# Mutating a nanobody against a group II intron maturase-specific domain-containing protein

The target is a group II intron maturase-specific domain-containing protein from Cyclobacteriaceae.

Target sequence: MGGSFLQFDCKMSRKSKVRINGELRKLNFHNKSQRGIQDLATLLNPKIRGWVQYYGKISRRSLKPVFYYLHHRLIRWILNKYKSFKGSKVKAVKWLRQVTVSYPNLFYHWELGYKLV

Starting nanobody, numbered sequentially rather than by an antibody scheme: QVQLVESGGGSVQAGGSLRLSCAASGYTSSNTIYAWFRQAPGKGDERVAVILTGVGSTNYADSVKGRFTISQDNAKNTVYLQMNSLKPEDTALYYCASGEELKPVFDYDNWGQGTQVTVSS

Here is the predicted structure of the unmutated complex.
């Protein structure tokens, strides 16, 4: 039971939350440090589009915890890839925020307003 | 390592079109990021267009959205900026920049010297 799972709002079923986390685990992108962030976006964007399409008929706000969890996994990947951050989540979050501002359509959900808080 | 050379600048009347080219020499990858910047007299630099070649997405400044189009020809290592419906306020030095990938030092690795665009009313 992951902590991010407990933050999903009540409109998204527990089964749906488990399935999304399973899909993210199958991608195993936190161990793909040789990939660039664009490669990661190419891998994830089809999944993100499917989630938006599938759950958008229920509630667009219910996707907010999903993308919050995705962003935490992105931070883990960033820290694995860029040792210059020396494990600092603060530096990694700052950098990812700069990416969302400079490249707002890198990940599909960023265009829809699900940006890093 | 990578050298960027712009061409296609010149003078045009308002409402006209120009196509700028940015030829890249040296090694590039499928994840290269290209951007066009401009510097108008008395103003700071503005990024007018960017292409993320890995994901294939583009983004534009609000001031040029709908009028400018960035594209690339991978076979020629060349990036283009098609500029339509030009206005006098588009007058600027236009230059391109490239980076191989988004990195913790958030900057472009290579910069061109630029090509002048002048739009008369």
């Amino acid at each position: 039971m992951g902590g991010s799972f407990l933050q999903f709002d009540c409109k998204m079923s527990r089964k749906s939350k488990v399935r999304i986390n399973g899909e993210l685990r199958k991608l195993n992108f936190h161990n793909k440090s040789q990939r660039g962030i664009q490669d990661l976006a190419t891998l994830l964007n089809p999944k993100i589009r499917g989630w938006v399409q599938y759950y958008g008929k229920i509630s667009r706000r219910s996707l907010k915890p999903v993308f919050y969890y995705l962003h935490h996994r992105l931070i883990r990947w960033i820290l694995n890839k860029y040792k210059s951050f020396k494990g600092s989540k603060v530096k990694a979050v700052k950098w990812l925020r700069q990416v969302t501002v400079s490249y707002p359509n890198l990940f599909y959900h960023w265009e829809l307003g699900y940006k890093l808080v | 390592q990578v050298q960027l050379v712009e061409s296609g600048g010149g003078s045009v009347q308002a409402g006209g079109s120009l196509r700028l080219s940015c030829a890249a020499s040296g090694y590039t990858s499928s994840n290269t990021i290209y951007a066009w910047f401009r510097q108008a007299p008395g103003k700071g630099d503005e990024r007018v267009a960017v292409i993320l070649t890995g994901v294939g997405s583009t983004n534009y400044a609000d001031s040029v959205k709908g009028r400018f189009t960035i594209s690339q020809d991978n076979a020629k290592n060349t990036v283009y900026l098609q500029m339509n419906s030009l206005k006098p306020e588009d007058t600027a030095l236009y230059y391109c920049a490239s980076g191989e990938e988004l990195k913790p030092v958030f900057d472009y690795d290579n910069w061109g010297q630029g090509t002048q665009v002048t739009v008369s009313s």

All structures and binding effects described here are computed, not measured.

## Val55→Leu

Val55→Leu, in CDR2, is predicted to impair binding severely. In the template (the best design so far), Val55 hydrogen-bonds through its backbone to target Gln38 and lies against target Gln38, Ala41 and Leu106. Leucine yields no reliable complex, suggesting that side-chain shape matters here as well as hydrophobicity.

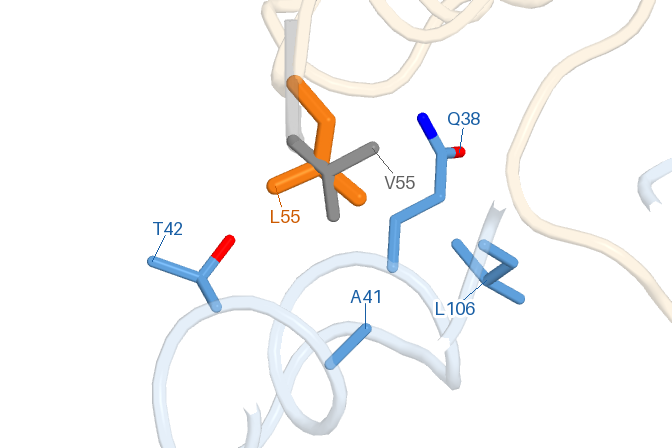
Val55→Leu beside target Gln38, Ala41, Thr42 and Leu106, with the old side chain gray, the new one orange and the target's residues blue. Here and below, any dashes link polar atoms that lie close in one sampled model; the text follows the consensus of the predictions, so the two can differ.

## Leu52→Ile + Ser57→Thr + Phe106→Ile

This design is inferior by the score. In CDR2, Ile52 still meets target Gln38 and Tyr103 but no longer reaches target Leu106, while Thr57 stays against target Asn105. In CDR3, Ile106 only grazes target Tyr103, as phenylalanine does. Binder Gly54 and Val55 lose their backbone hydrogen bonds to target Gln38, and a new one from binder Glu100 apparently does not compensate.

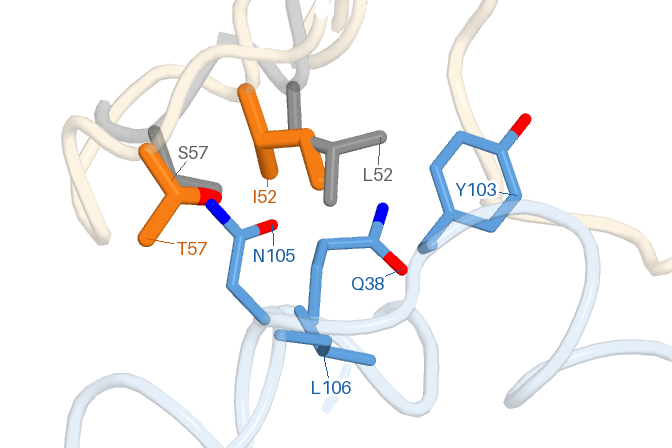
Leu52→Ile and Ser57→Thr with target Gln38, Tyr103, Asn105 and Leu106.

## Ile33→Tyr

A large impairment of binding is predicted for Ile33→Tyr. This CDR1 isoleucine lightly brushes target Gln38 and Tyr103. With tyrosine the nanobody has no dependable placement, perhaps because the ring crowds the interface or neighboring loops.

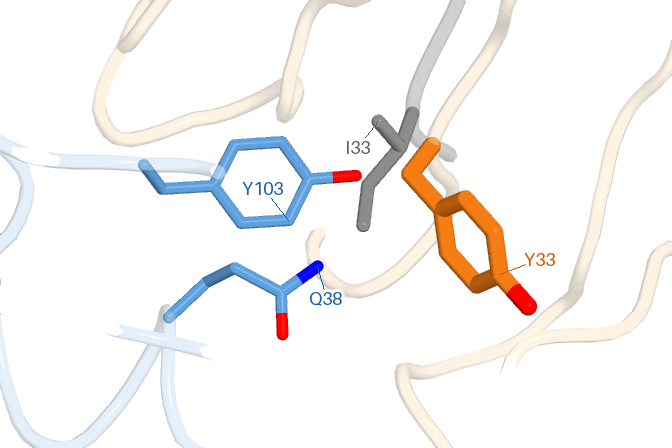
Ile33→Tyr with target Gln38 and Tyr103.

## Asn31→Asp

Asn31→Asp is far inferior by the score. In CDR1, Asn31 hydrogen-bonds to target Asp39 and, through its backbone, to target Gln38. Aspartate replaces a hydrogen-bond donor with a negative charge next to an acidic partner, and repulsion could explain why no convincing complex forms.

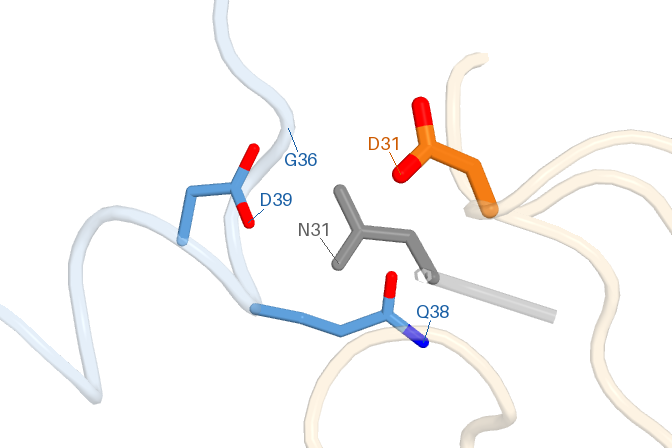
Asn31→Asp with target Gly36, Gln38 and Asp39.

## Asn31→Leu + Gly54→Leu + Leu102→Lys

These mutations leave predicted binding about unchanged. Leu31 gives up the asparagine's hydrogen bonds, while Leu54 in CDR2 keeps its backbone bond to target Gln38 and also rests against it. In CDR3, Lys102 loses the leucine's packing with target Ile37 and Tyr103 and its backbone bond to target Tyr82. Binder Val55 leaves target Ala41, but binder Thr32 and Glu101 gain bonds to target Gln38, possibly offsetting the losses. The template stays.

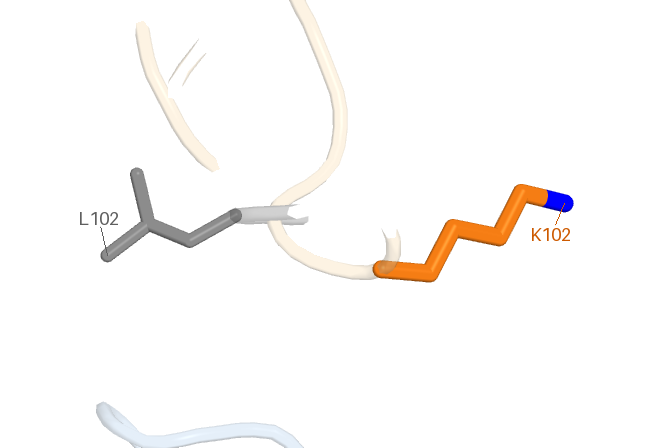
Leu102→Lys, with the old binder laid onto the new pose and no target residue close enough to draw.

## Gly54→Tyr

Gly54→Tyr is predicted to impair binding greatly. Gly54 reaches target Gln38 through its backbone, and with tyrosine the complex cannot be modelled with confidence. Because leucine is accommodated here alongside other mutations, the difficulty may lie in the large, rigid ring.

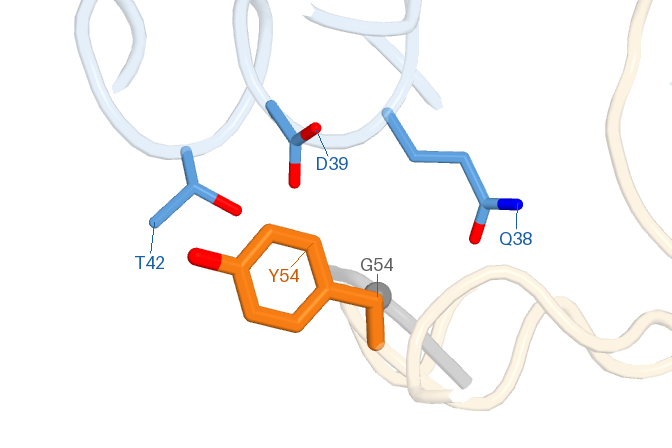
Gly54→Tyr with target Gln38, Asp39 and Thr42.

## Asn59→Thr

Asn59→Thr is superior by the score and becomes the template. Both residues sit in CDR2 against Pro104, in a target loop. Threonine's methyl group may suit the nonpolar proline ring better than an amide does, although the unchanged contacts do not establish a cause.

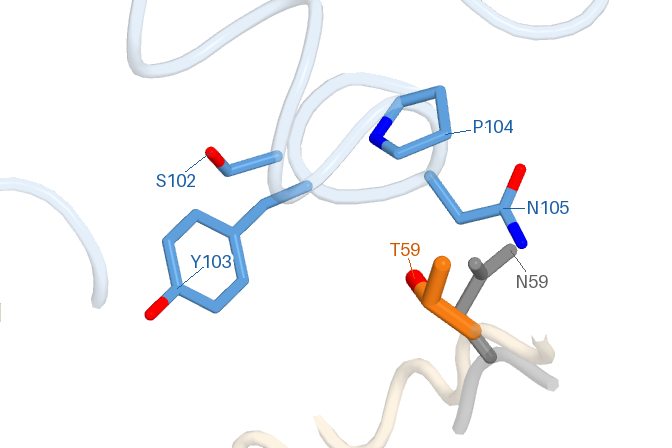
Asn59→Thr with target Ser102, Tyr103, Pro104 and Asn105.

## Ile33→Val + Leu52→Thr + Tyr108→Asp

By the score, this combination is far inferior. In the template, binder Ile33 grazes target Tyr103, Leu52 packs against it, and Tyr108 in CDR3 hydrogen-bonds to it. All three become smaller, two become more polar, and no reliable complex results. Stripping the surroundings of that target ring is a plausible cause, but no single mutation can be blamed.

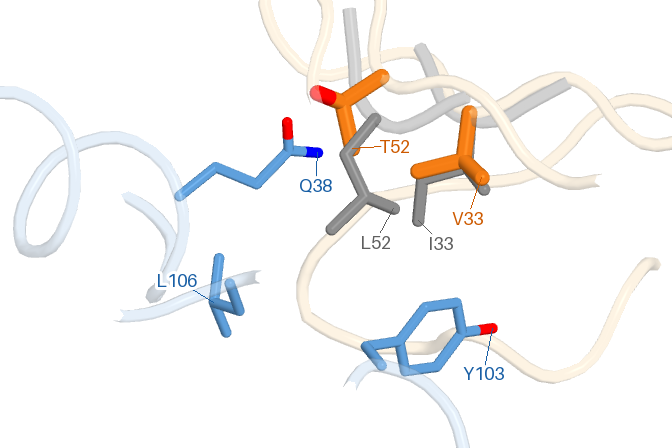
Leu52→Thr and Ile33→Val, laid onto the earlier design's pose, with target Gln38, Tyr103 and Leu106.

## Val55→Leu with Thr59 present

On the Thr59 template, Val55→Leu is again predicted to impair binding severely. Valine here bonds through its backbone to target Gln38 and contacts target Ala41 and Leu106. The leucine design has no trustworthy placement, so Thr59 does not make the longer side chain acceptable.

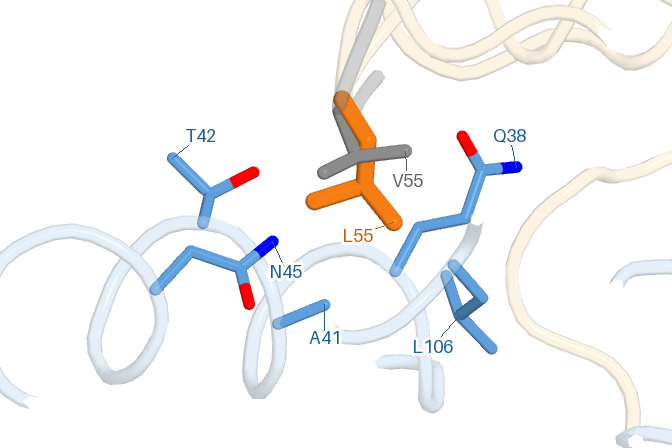
Val55→Leu, laid onto the earlier design's pose, with target Gln38, Ala41, Thr42, Asn45 and Leu106.

## Thr58→Ala

Thr58→Ala proves far inferior by the score. This CDR2 residue hydrogen-bonds to target Asn105 through its backbone, which alanine could also do. The contacts therefore do not explain why the modelled complex becomes unreliable.

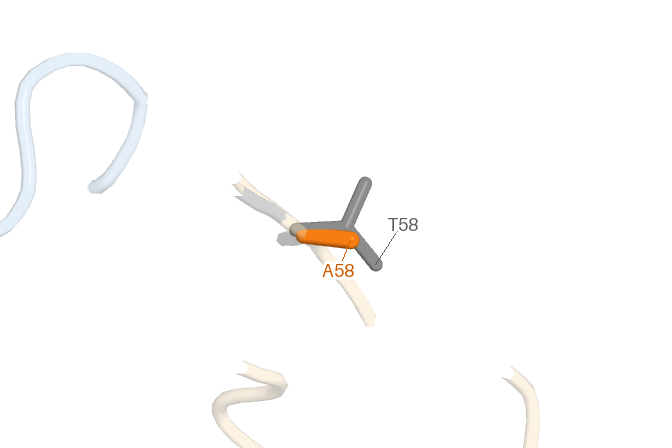
Thr58→Ala, laid onto the earlier design's pose, with no target residue close enough to draw.

## Val55→Ala

Predicted binding is heavily impaired by Val55→Ala, which gives no dependable complex. Alanine lacks the branches that valine sets against target Ala41 and Leu106. With leucine also disfavored, the site appears to prefer valine's particular size and shape.

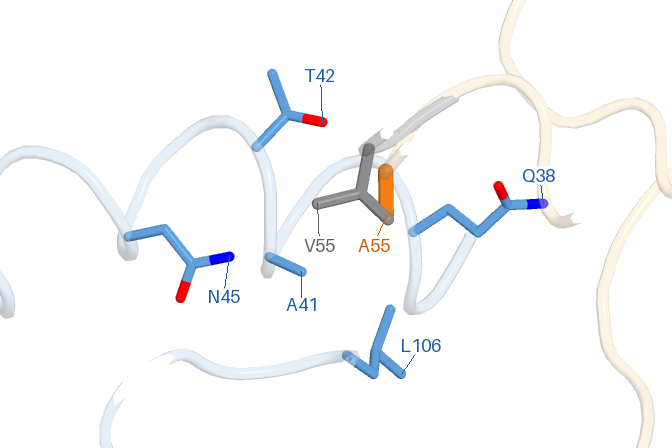
Val55→Ala with target Gln38, Ala41, Thr42, Asn45 and Leu106.

## Val50→Arg

The Val50→Arg design is far inferior by the score. Val50, in CDR2, lies against target Tyr103, and no convincing complex is found with arginine. A long, charged side chain probably fits poorly in this compact nonpolar contact.

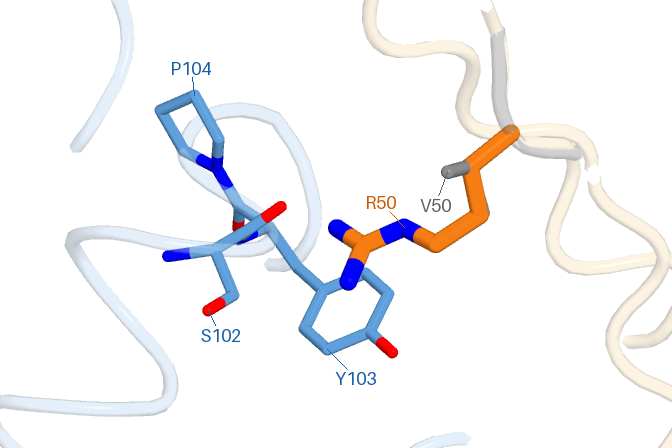
Val50→Arg, laid onto the earlier design's pose, with target Ser102, Tyr103 and Pro104.

## Phe106→Met

Phe106→Met is predicted to improve binding and is carried forward. Phenylalanine skims target Tyr103, whereas methionine has no persistent target contact, so the effect is probably indirect. Binder Ser57 trades packing against target Asn105 for a hydrogen bond to it and gains contact with target Tyr103. Binder Thr59 replaces framework Arg47 in bonding to the backbone of target Ser102, and binder Val55 loses target Ala41.

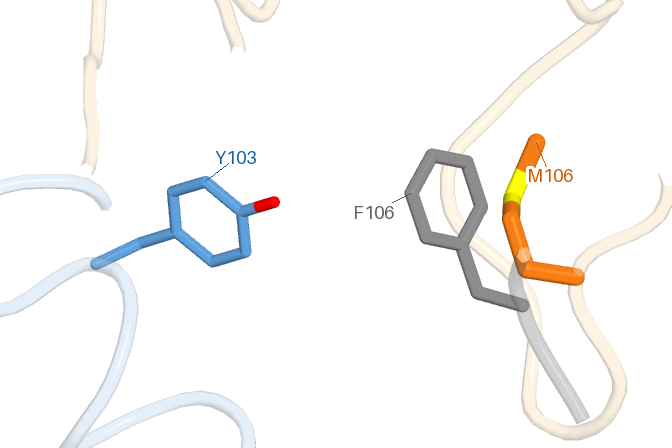
Phe106→Met with target Tyr103.

## Ser29→Thr + Glu101→Asp + Leu102→Ile

Together these mutations are superior by the score, and all enter the template. Position 29, in CDR1, makes no lasting target contact with either residue. In CDR3, Glu101 lies near the like charge of target Asp39. The shorter Asp101 avoids that approach while still bonding to target Gln38 and the backbone of target Ile37. Ile102 retains the leucine's packing with target Ile37, Val99 and Tyr103 and adds target Leu106.

Binder Arg47 and Val55 also regain their contacts with target Ser102 and Ala41, while binder Leu52 leaves target Gln38 and binder Ser57 leaves target Tyr103. Less repulsion and fuller hydrophobic packing may both contribute, but this design cannot separate them.

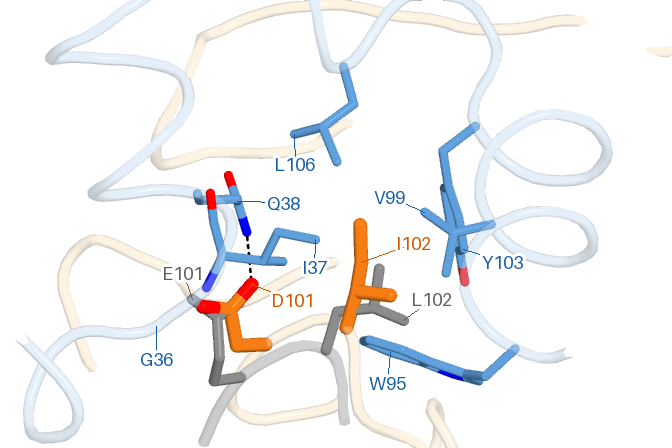
Leu102→Ile and Glu101→Asp with target Gly36, Ile37, Gln38, Trp95, Val99, Tyr103 and Leu106.

## Leu52→Phe

Leu52→Phe is predicted to impair binding markedly. Phenylalanine keeps the leucine's contacts with target Tyr103 and Leu106 and adds target Gln38. However, binder Val55 loses target Ala41 and Leu106, and binder Asn31 stops packing against target Gln38. The ring seems to gain its contact at its neighbors' expense.

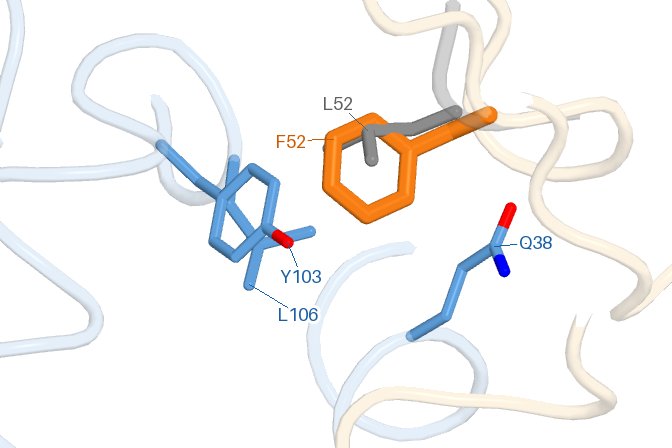
Leu52→Phe with target Gln38, Tyr103 and Leu106.

## Val55→Leu + Thr58→Ala + Ile102→Leu

The score places this design as inferior to the template. Leu55 is accommodated this time, shifting its packing from target Gln38 to Thr42, and Ala58 keeps the backbone bond to target Asn105. Leu102 loses target Val99 and Leu106 but bonds through its backbone to target Tyr82. Binder Ser57 loses target Asn105 as binder Thr59 gains a bond to it. Reduced hydrophobic packing at binder position 102 is one possible cause.

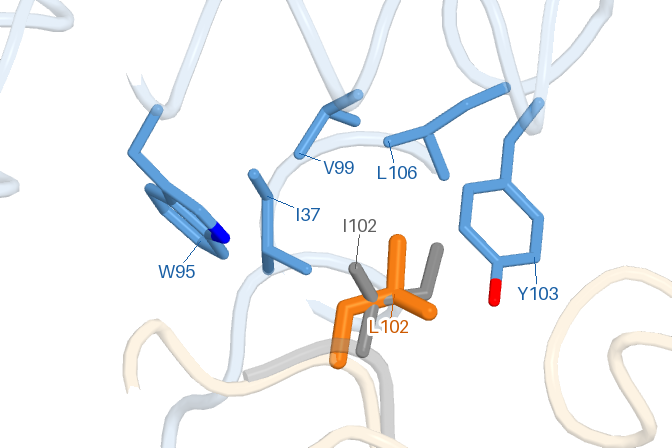
Ile102→Leu with target Ile37, Trp95, Val99, Tyr103 and Leu106.

## Thr58→Ala on the Ile102 template

Here Thr58→Ala is about equal by the score, and the template is retained. The backbone bond to target Asn105 survives, although binder Lys103 loses its backbone bond to target Trp95. The contrast with the earlier large penalty suggests that the need for threonine depends on the rest of the nanobody.

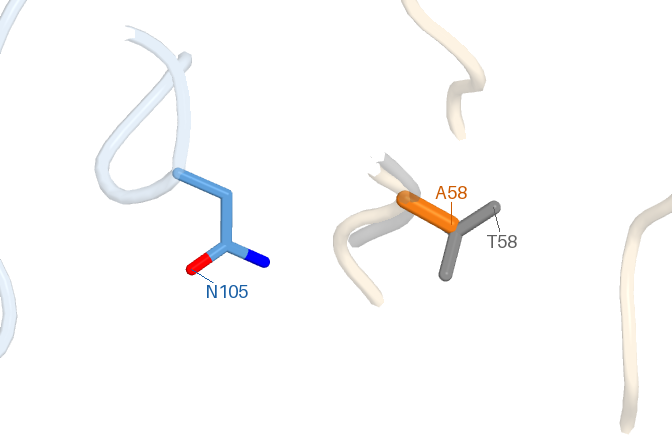
Thr58→Ala with target Asn105.

## Val55→Ile + Ser57→Pro + Pro104→Arg

These mutations are predicted to impair binding severely. Ile55 touches target Ala41 and Thr42 but loses target Gln38 and Leu106. Pro57, lacking a hydrogen-bond donor, rests on target Asn105 without bonding to its backbone. In CDR3, Arg104 only grazes target Trp95, whereas proline nestles against target Tyr82, Phe85 and Trp95. Binder Gly54 and Asp101 also lose their bonds to target Gln38. New contacts from binder Thr59, Lys103 and Val105 apparently cannot offset such widespread losses.

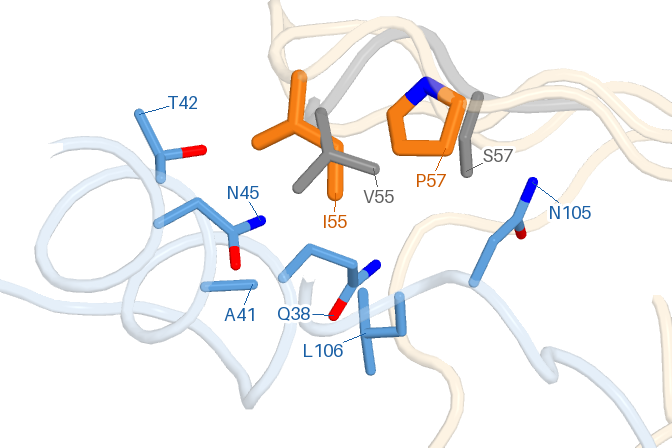
Val55→Ile and Ser57→Pro with target Gln38, Ala41, Thr42, Asn45, Asn105 and Leu106.

## The final design and what the target favors

The best design carries Ser29→Thr + Asn59→Thr + Glu101→Asp + Leu102→Ile + Phe106→Met. It is far superior to the starting nanobody by the score, and its interface is modelled with confidence.

Final sequence: QVQLVESGGGSVQAGGSLRLSCAASGYTTSNTIYAWFRQAPGKGDERVAVILTGVGSTTYADSVKGRFTISQDNAKNTVYLQMNSLKPEDTALYYCASGEDIKPVMDYDNWGQGTQVTVSS

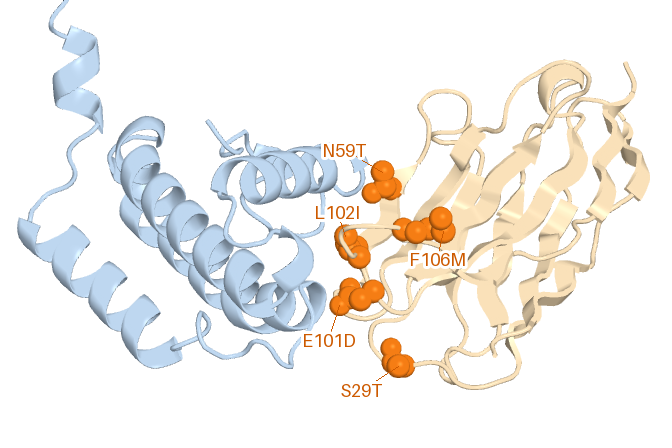
The final complex, with the target pale blue, the binder pale orange and side chains that differ from the start as orange spheres.

The predictions favor a binder that surrounds the helical target residue Gln38 with hydrogen bonds, from the backbones of Asn31, Gly54 and Val55 and from Asp101. They also favor medium-sized aliphatic side chains on the hydrophobic surface formed by target Ile37, Ala41, Val99, Tyr103 and Leu106. Binder Val50, Leu52, Val55 and Ile102 supply these, while binder Asp107 and Tyr108 hydrogen-bond to target Tyr103.

Along the target loop, the preferred design bonds Arg47 to target Ser102, rests Thr59 on target Pro104, and bonds Ser57 and the backbone of residue 58 to target Asn105. Binder Pro104 covers target Tyr82, Phe85 and Trp95, and methionine is favored over phenylalanine at binder position 106 despite making no steady contact.

The predictions argue against aromatic rings at binder positions 33, 52 and 54, arginine at 50, replacing Val55, and placing a negative charge close to target Asp39.